The target is a bacterial acyltransferase, possibly shown as a single domain of the full protein: MKKIFFLISKVIIPLFYSQKYLTGRWFQYPNVEGYKWCWKAVFLQKILGKNRKVPWPISGQIVVGNKDNIHFDINDLNNFQHYGCYFQNYRGNITLGKGTYIAPNVGIITENHDLLNLDLHQKAQDVVIGEQCWIGMN
The binder is a minibinder of 65 residues, and its starting sequence is: SMRVNIEYKNNKFDVELSDDEEEVKIEGKDGTEVIARREDGLVVIRIIDEKGKVAATIQTPAYSH

Structure prediction before any mutation:
Amino acid sequence: MKKIFFLISKVIIPLFYSQKYLTGRWFQYPNVEGYKWCWKAVFLQKILGKNRKVPWPISGQIVVGNKDNIHFDINDLNNFQHYGCYFQNYRGNITLGKGTYIAPNVGIITENHDLLNLDLHQKAQDVVIGEQCWIGMN
Amino acid sequence: SMRVNIEYKNNKFDVELSDDEEEVKIEGKDGTEVIARREDGLVVIRIIDEKGKVAATIQTPAYSH
């Protein structure tokens, strides 16, 4: 059953999500957790359109403002599978260091405060969260 | 408590807010600063640029189990 689920998922799920995000530890047999996340998310995300443009599986209870302005290790895809987080990142880039955990209900909001100084090389300000951080209260 | 490493404009900030602390301020070399503060049931970390404007905000519920 588990192997059949994996093989079917490996064929079908790339029709809905970018292959880049279907690699790594969550998608290496016998680990099927990555594909479970995809099947859990696909109807709301790709059929009903909640977070449709996001090319990785993401919980309907999580908000990403701009998919191109958040950068993370593919092995940390777990950060997008729970609830309550909001990445209001229309104005700046967020980079999450490898192994960093984002707890439920955490918000990360970026601002572009230099609108009067229209330097195109500074449109996306980088805020880098270090590796192996825990963002949220324990 | 919460501890996070933040990099912004060639500054590295090691931000820690203990359960007994209301506010922590960390100054960068270039006038940049980070302020972590307890607000309305949240812990709010603000990254403030050299002009005094907020570049980014990280916020999380202040409670843990």

The site on the target combines strand and loop. Its strand residues are Tyr86, Gly107 to Ile109 and Val127 to Ile129. Around them lie loop residues, including Asn105, Val106, Thr110, Glu111, Gln122, Gln125, Asp126, Gly130 and the stretch from Cys133 to Asn138. Much of this surface is nonpolar, with isoleucines and valines in the middle and polar groups such as Gln125 and Asp126 toward one side.

The starting binder meets it mainly with two of its own strands. On strand 1, the backbones of Asn5 and Glu7 hydrogen-bond with the backbones of Gly130 and Val128, while Met2 and Val4 set nonpolar side chains against Ile135 and its neighbors. On strand 6, the backbones of Ala55, Thr57 and Gln59 bond with those of Glu111, Ile109 and Gly107, and Ile58 rests on Ile108.

Structures and binding effects alike are computed here, not measured, and may be mistaken. Each mutant is compared with the running best, the strongest predicted binder so far, and takes its place only if it is predicted to bind more tightly.

The first mutant carries N5P and A55L. Asn5, on strand 1, pairs through its backbone with Gly130 and touches Cys133. Ala55, on strand 6, offers the target only its backbone bond to Glu111.

The predicted affinity class for N5P with A55L: compromised. The starting design remains the running best. Pro5 keeps the bond to Gly130 and still touches Cys133, but Leu55 now leans on the target's Gln125 and the backbone bond to Glu111 is gone. Losing that bond probably costs more than the new contact returns, though the two edits can't be separated here.

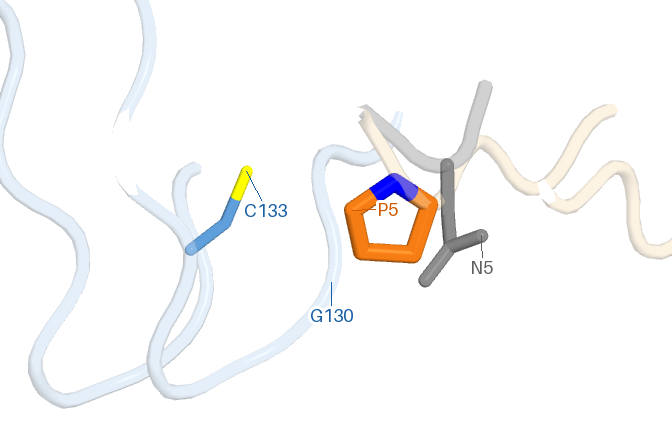
Close-up of N5P beside the target's Gly130 and Cys133, with the old side chain in gray, the new one in orange and the target's residues in blue. These views use one predicted model apiece and draw its polar contacts as dashes; the text follows the consensus of the predictions, so the two can differ.

The next mutant has a single edit, Y8L. Tyr8 sits on strand 1, where it makes only light contact with the target's Gln125, Asp126 and Val127.

The complex formed by the target and the binder bearing Y8L is predicted to be no different in strength from the running best, so the edit is not carried forward. Leu8 rests on Gln125, and Ala55 now reaches that residue too, while Ile47 lets go of Val127. These small gains and losses may simply cancel.

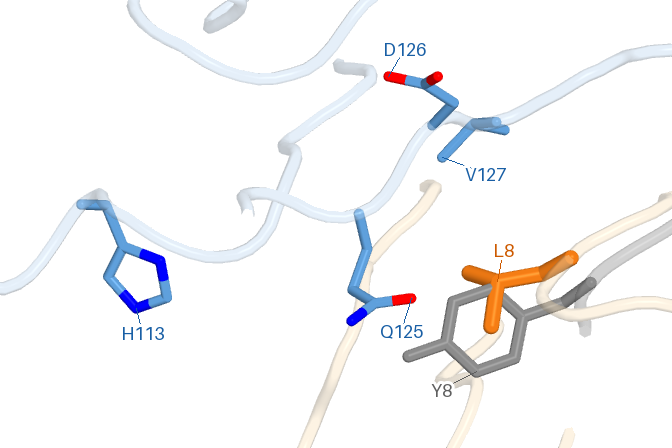
Close-up of Y8L with the target's His113, Gln125, Asp126 and Val127.

M2N and I58N come together in the following mutant. Met2, near the start of strand 1, lies against the target's Ile135 and Gly136. Ile58, on strand 6, covers Ile108.

M2N with I58N on the binder: predicted binding far down vs. the running best, which stays as it was. The model no longer places this binder reliably on the site, so there are no new contacts to read. Both edits put a polar amide where a nonpolar side chain had faced an isoleucine, a likely reason for the loss, but the pair doesn't show which edit matters more.

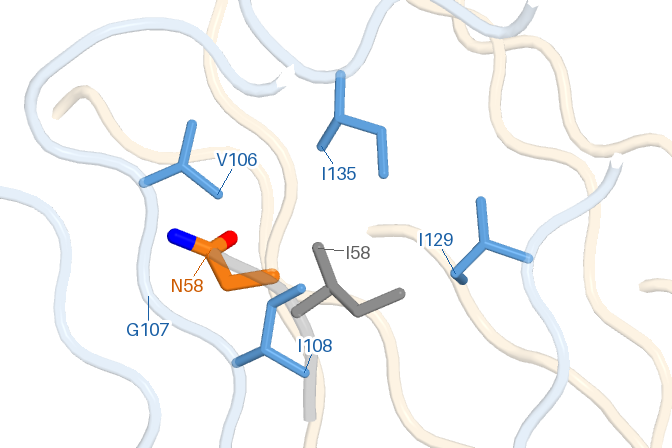
Close-up of I58N, with the variant laid onto the earlier design's pose, near the target's Val106, Gly107, Ile108, Ile129 and Ile135.

D49T changes a loop residue. Asp49 has no lasting contact with the target.

One would expect the D49T variant, compared with the running best, to bind the target just as tightly. It is not carried forward. Thr49 doesn't touch the target either. Tyr8 and Lys9 both settle on Gln125 in this model, without any predicted benefit. An edit this remote from the interface probably has little to act on.

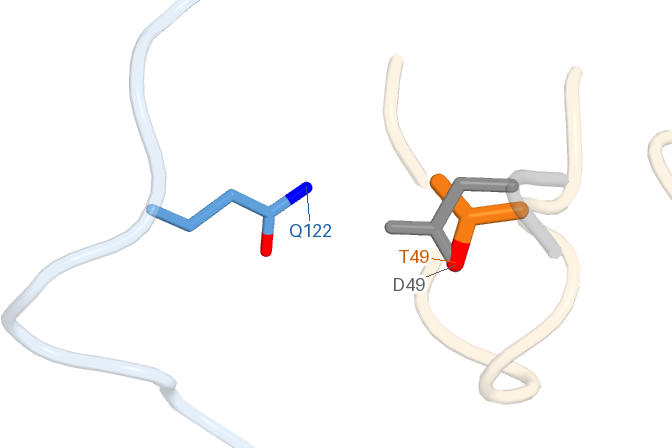
Close-up of D49T, with the old binder laid onto the new pose, near the target's Gln122.

Another mutant pairs M2A with R3E at the start of strand 1. Met2 has the contacts already described, with Ile135 and Gly136, while its neighbor Arg3 only brushes Trp134.

The affinity class for M2A with R3E is predicted to be compromised, and the running best is kept. Ala2 makes just slight contact with Trp134 and Gly136 and no longer covers Ile135. Glu3 grazes Cys133 and Trp134, and on strand 6 Gln59 loses its side-chain contact with Gly107. Alanine is probably too small to replace the nonpolar surface of methionine, although R3E may share the blame.

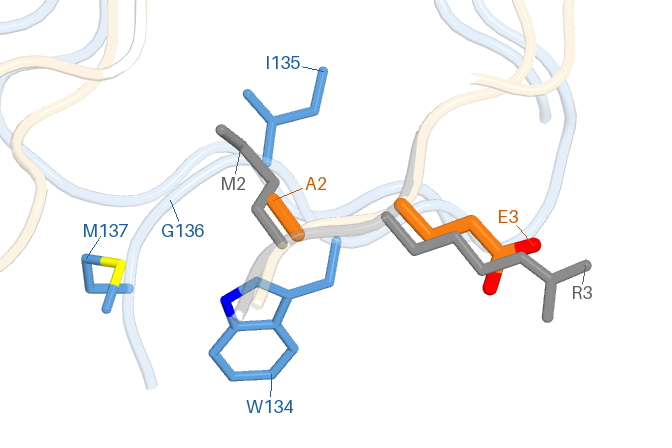
Close-up of M2A and R3E with the target's Trp134, Ile135, Gly136 and Met137.

V4I and A62S are tried next. Val4, on strand 1, sits among the target's Ile129, Cys133 and Ile135. Ala62, in the loop after strand 6, lightly meets Met137.

The complex formed by the target and the binder bearing V4I and A62S is predicted to be about as tight as with the running best. Neither edit is kept. Ile4 holds on to Ile129 and Ile135 but gives up Cys133, and Ser62 loses its slight touch on Met137. Valine and isoleucine are both nonpolar, which may be why the exchange at position 4 changes so little.

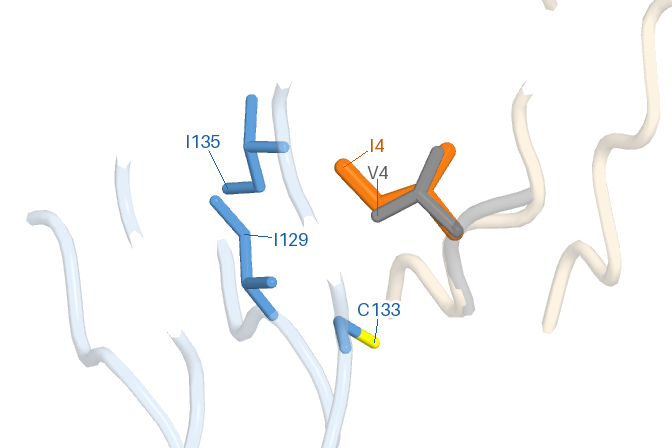
Close-up of V4I with the target's Ile129, Cys133 and Ile135.

S1I and Y8E make up the mutant after that. Ser1 grazes Gly136, Met137 and Asn138 of the target. Tyr8 still has its light contacts with Gln125, Asp126 and Val127.

S1I with Y8E on the binder: binding far down vs. the running best, by prediction, so neither edit is adopted. Ile1 touches the same three residues as serine did. Glu8 gains a hydrogen bond to Gln125, and Ala55 also meets that residue, while Ile47 leaves Val127. That last loss accompanied the neutral Y8L as well, so it hardly explains a large drop. Glutamate's negative charge close to Asp126 is a more likely problem, but S1I hasn't been tested apart from it.

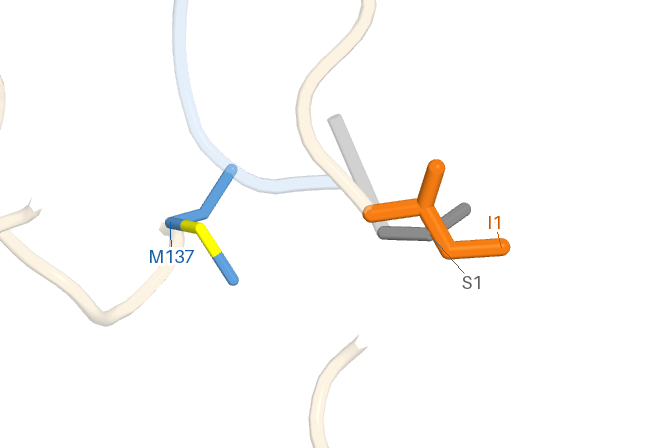
Close-up of S1I near the target's Met137.

N5P returns, this time with Q59R. Asn5 has its backbone bond to Gly130 and its contact with Cys133. Gln59, on strand 6, pairs through its backbone with Gly107 and also lies against that glycine.

One would expect the variant with N5P and Q59R, compared with the running best, to bind the target more tightly. It becomes the new running best, carrying both edits. Pro5 again keeps the Gly130 bond and touches Gly130 and Cys133. Arg59 keeps its backbone bond and adds a hydrogen bond to the target's Tyr86, which arginine's longer polar side chain can plausibly reach. Since N5P did poorly beside A55L, its effect seems to depend on its partners, and this pair doesn't isolate it.

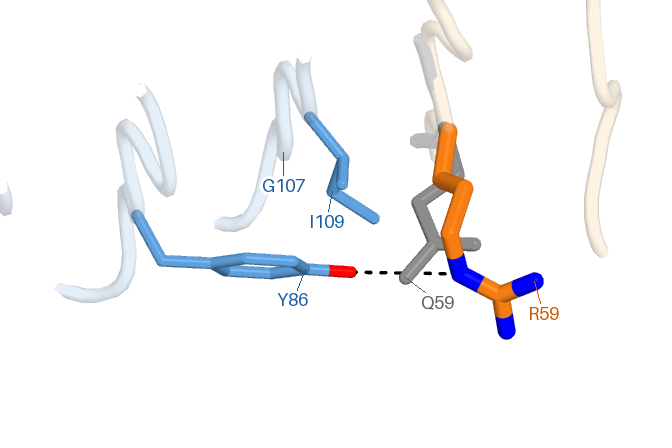
Close-up of Q59R with the target's Tyr86, Gly107 and Ile109.

From this new design, a mutant takes R3A and I47H. Arg3 only grazes Trp134. Ile47, on strand 5, sets its side chain against the target's Val127.

The predicted affinity class for R3A with I47H: severely compromised. The running best is unchanged. The binder has no dependable placement on the site, so its contacts can't be compared. Histidine is more polar than isoleucine and probably a poorer neighbor for Val127, but how much R3A contributes remains open.

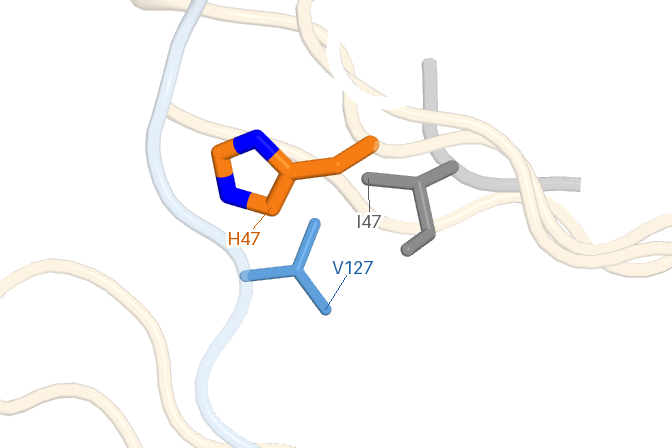
Close-up of I47H near the target's Val127.

E7I and Y8H alter two neighbors on strand 1. Glu7 bonds through its backbone with Val128. In the current running best, Tyr8 lies against Val127.

The complex formed by the target and the binder bearing E7I and Y8H is predicted to be far looser than with the running best, and both edits are dropped. Yet the contacts look respectable. Ile7 keeps the backbone bond and covers Val128, and His8 hydrogen-bonds to Gln125. Ala55 also reaches Gln125 and Thr60 reaches Val106, while Ala56 leaves Thr110. Nothing in this list accounts for so large a fall. As with Y8E, a new bond to Gln125 doesn't rescue the mutant.

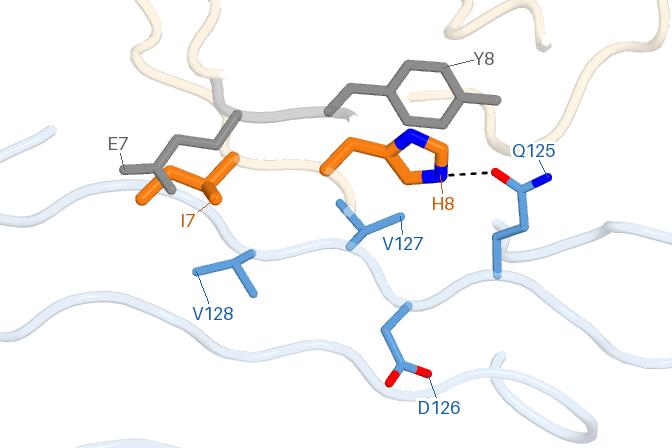
Close-up of E7I and Y8H with the target's Gln125, Asp126, Val127 and Val128.

Y8L is tried again, now with R59Y. Tyr8 covers Val127, and Arg59 has both its hydrogen bond to Tyr86 and its backbone bond with Gly107.

Y8L with R59Y on the binder: predicted binding up vs. the running best. Both edits are carried forward, alongside N5P. Leu8 makes only light contact with Gln125, Asp126 and Val127. Tyr59 gives up the bond to Tyr86 but keeps the one with Gly107, and its side chain covers Gly107 and Ile109. Ala55 now meets Gln125 and Thr60 meets Gly136, while Ile47, Lys53 and Ala56 lose contacts with Val127, His113 and Thr110. Y8L was neutral alone in the starting design, so the aromatic surface of Tyr59 may be the larger help, though the background has changed since then.

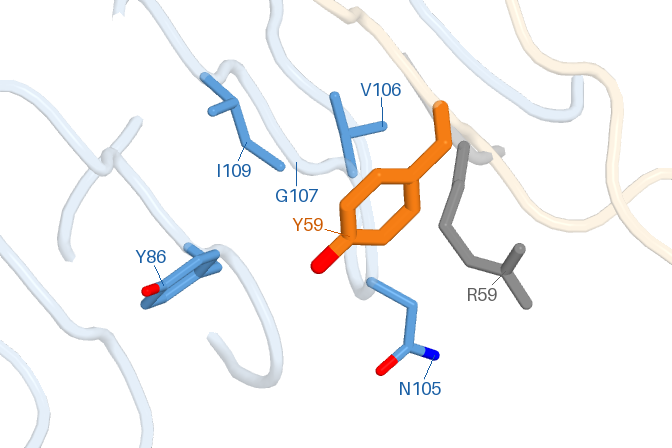
Close-up of R59Y with the target's Tyr86, Asn105, Val106, Gly107 and Ile109.

A55L now appears by itself. Ala55 rests on the target's Gln125 at this stage, without the backbone bond to Glu111 that it had in the starting design.

One would expect the A55L variant, compared with the running best, to bind the target more tightly. The edit is kept. Leu55 stays on Gln125, and nearby Lys53 gains a hydrogen bond to Gln122. Leucine's larger side chain probably covers more of the target than alanine could. The same edit was part of a losing pair earlier, but there it coincided with the loss of the Glu111 bond, which is no longer at stake.

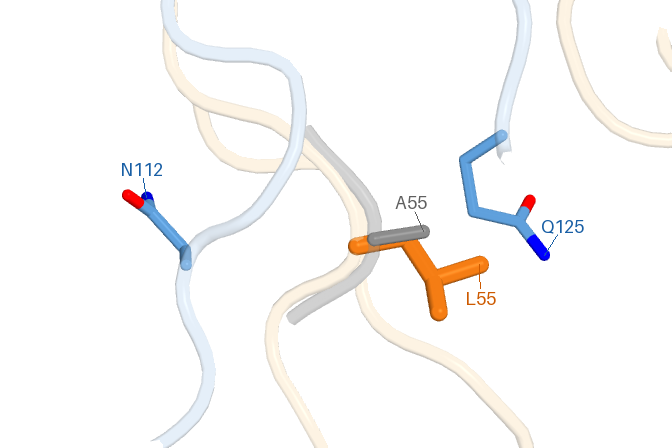
Close-up of A55L with the target's Asn112 and Gln125.

D49S revisits the loop position. Asp49 still makes no lasting contact with the target.

The predicted affinity class for D49S: unaltered. Aspartate stays. Ser49 doesn't reach the target, and the only change is that Lys9 comes to rest on Gln125. As with D49T, distance from the target is the likely reason that little happens.

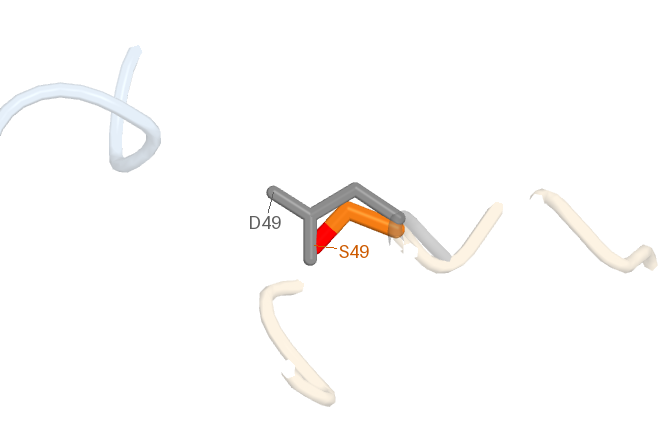
Close-up of D49S, where no target residue is close enough to be drawn.

I6Q edits the middle of strand 1. Ile6 makes slight contact with three nonpolar target residues, Val127, Val128 and Ile129.

The complex formed by the target and the binder bearing I6Q is predicted to be far looser than with the running best, so isoleucine is retained. The model finds no trustworthy position for this binder on the target. The edit stands alone, so the predicted loss belongs to it. A polar amide is probably a poor fit beside three nonpolar side chains, even where the original contact was slight.

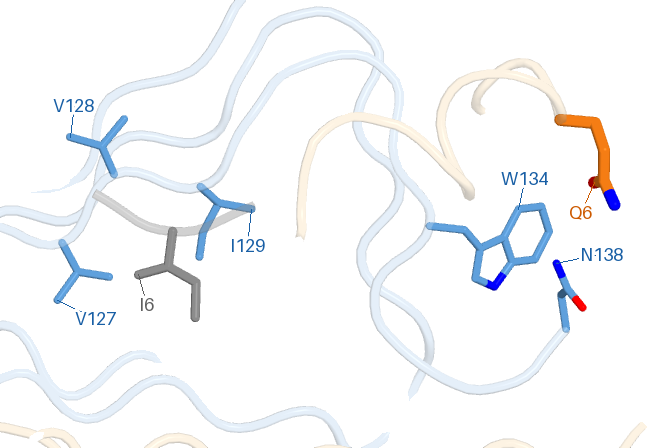
Close-up of I6Q, with the variant laid onto the earlier design's pose, near the target's Val127, Val128, Ile129, Trp134 and Asn138.

T60A shortens a side chain near the end of strand 6. Thr60 lies against the target's Gly136.

T60A on the binder: binding up vs. the running best, by prediction. The edit is carried forward. Ala60 has only faint contact with Val106 and Gly136, while Lys9 settles on Gln125. Contacts alone don't explain the gain, since the edited residue touches less than before. One possibility is that a small nonpolar group suits this spot better than threonine's polar hydroxyl.

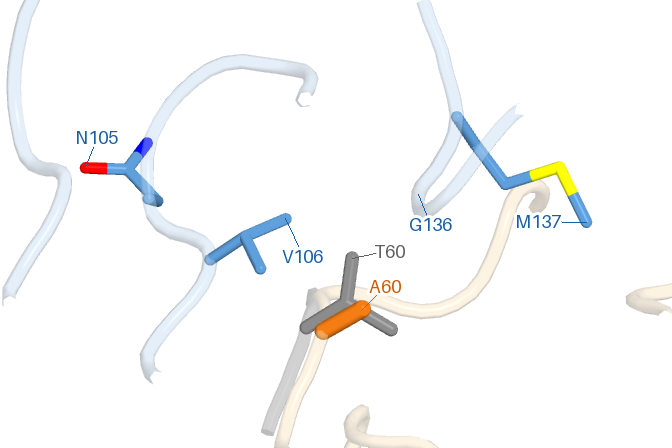
Close-up of T60A with the target's Asn105, Val106, Gly136 and Met137.

L8F and Y63H are made together. Leu8 now rests on Gln125, and Tyr63, in the loop after strand 6, brushes Met137.

One would expect the variant with L8F and Y63H, compared with the running best, to bind the target just as tightly. Neither edit is kept. Phe8 covers both Gln125 and Val127, His63 sits more firmly on Met137, and Met2 regains Gly136. Against that, Lys9 and Leu55 both lose Gln125. The larger aromatic ring at position 8 may gain contacts only at its neighbors' expense.

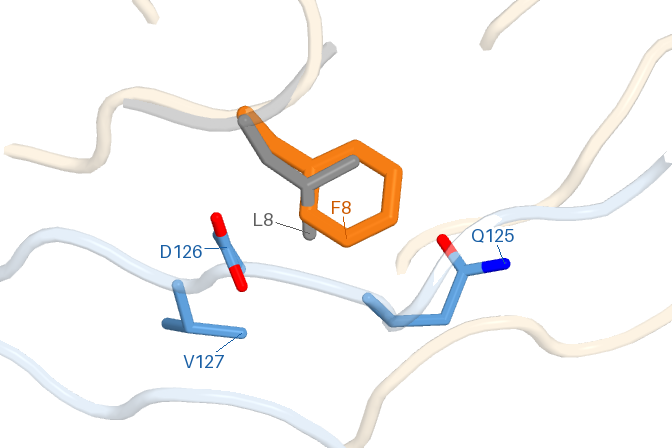
Close-up of L8F with the target's Gln125, Asp126 and Val127.

M2F and V4T alter two strand 1 side chains that face the target. Met2 lies on Ile135, and Val4 touches both Ile129 and Ile135.

The affinity class for M2F with V4T is predicted to be severely compromised, and the running best stands. No reliable placement on the site survives, so there are no contacts to compare. Threonine brings a polar hydroxyl toward two isoleucines, which may hurt. Phenylalanine is nonpolar but bulkier than methionine, and its share of the loss is unknown.

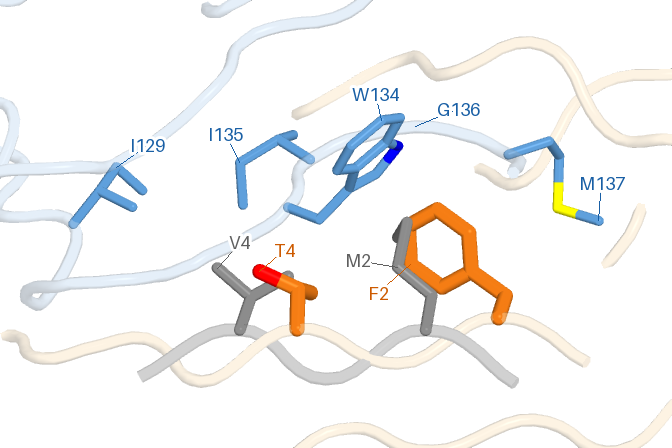
Close-up of V4T and M2F with the target's Ile129, Trp134, Ile135, Gly136 and Met137.

A56Y and P61R both fall on strand 6. Ala56 lightly touches Ile109 and Val127, and Pro61 rests on the target's Asn105.

The complex formed by the target and the binder bearing A56Y and P61R is predicted to be far looser than with the running best, and neither edit is adopted. Again the model can't settle the binder on the site. Tyrosine is much larger than alanine and may not fit between the two proteins, but P61R also removes a contacting side chain, so the cause isn't settled by this pair.

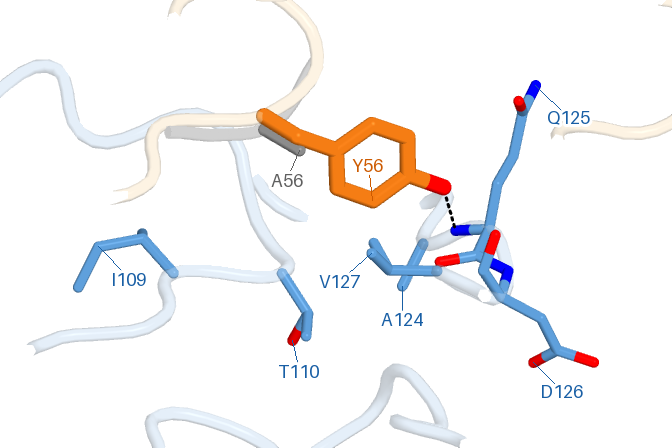
Close-up of A56Y with the target's Ile109, Thr110, Ala124, Gln125, Asp126 and Val127.

A56W tests position 56 without a second edit. Ala56 has the same light contacts, with Ile109 and Val127.

A56W on the binder: predicted binding far down vs. the running best, so alanine stays. Trp56 touches Thr110, Ala124, Gln125 and Val127, and its side chain hydrogen-bonds to the backbone of Gln125. Meanwhile Val4 leaves Ile129 and Lys9 leaves Gln125. The large ring probably makes its own contacts by disturbing better ones elsewhere, a reminder that more contact at one residue need not raise the predicted affinity of the whole binder.

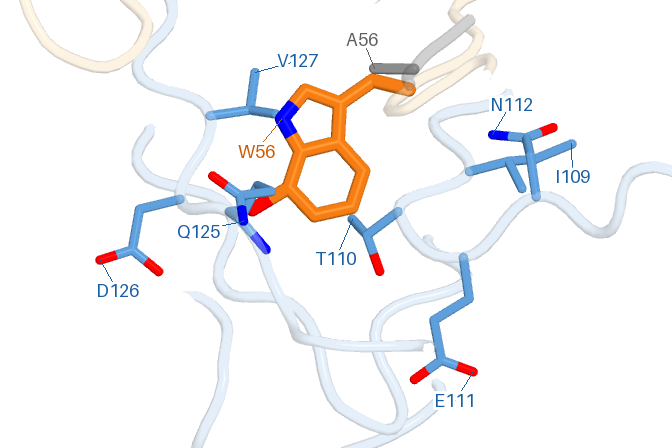
Close-up of A56W with the target's Ile109, Thr110, Glu111, Asn112, Gln125, Asp126 and Val127.

The best design overall is therefore the one that gained T60A. It differs from the start by N5P, Y8L, A55L, Q59Y (reached by way of arginine) and T60A, and it is predicted to bind far more tightly than the starting design. Its sequence is: SMRVPIELKNNKFDVELSDDEEEVKIEGKDGTEVIARREDGLVVIRIIDEKGKVLATIYAPAYSH

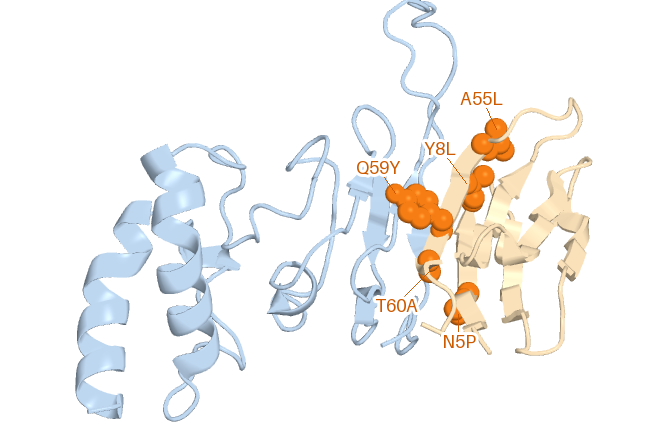
The whole final complex, with the target in pale blue, the binder in pale orange and the side chains that differ from the start as orange spheres.

What this target wants, as far as the predictions go, is two binder strands bonded to it through their backbones, with mostly nonpolar side chains between. In the final model, Pro5 and Glu7 on strand 1 pair with Gly130 and Val128, and Thr57 and Tyr59 on strand 6 pair with Ile109 and Gly107.

On strand 1, the predictions favor methionine at position 2, facing Ile135. Alanine, asparagine and phenylalanine all appeared there in losing mutants, though always with a second edit. Position 4 accepts valine or isoleucine, and threonine is doubtful. Position 6 should stay isoleucine, since glutamine alone was enough to spoil the predicted complex. Position 8 tolerates leucine, tyrosine or phenylalanine, whereas glutamate and histidine appeared only in pairs that fell far behind. Proline at position 5 belongs to the best design, but its own effect was never isolated.

On strand 6, leucine at position 55 is predicted to help once the neighboring edits are in place, and alanine is favored over threonine at position 60. Position 56 should stay small, as tryptophan there is predicted to be harmful by itself. Tyrosine at position 59, lying over Gly107 and Ile109, is part of the best design, as is the isoleucine at position 58 on Ile108. Asparagine at position 58 and arginine at position 61 are best avoided, with the caution that each was tried only in company. The same holds for histidine at position 47 on strand 5.

Position 49, out of the target's reach, makes little predicted difference. The broader advice is to keep polar groups away from the isoleucines and valines at the center of the site, and not to trust a new hydrogen bond to Gln125 as a sign of success, because the mutants that gained one through an edited side chain were all predicted to bind far more weakly.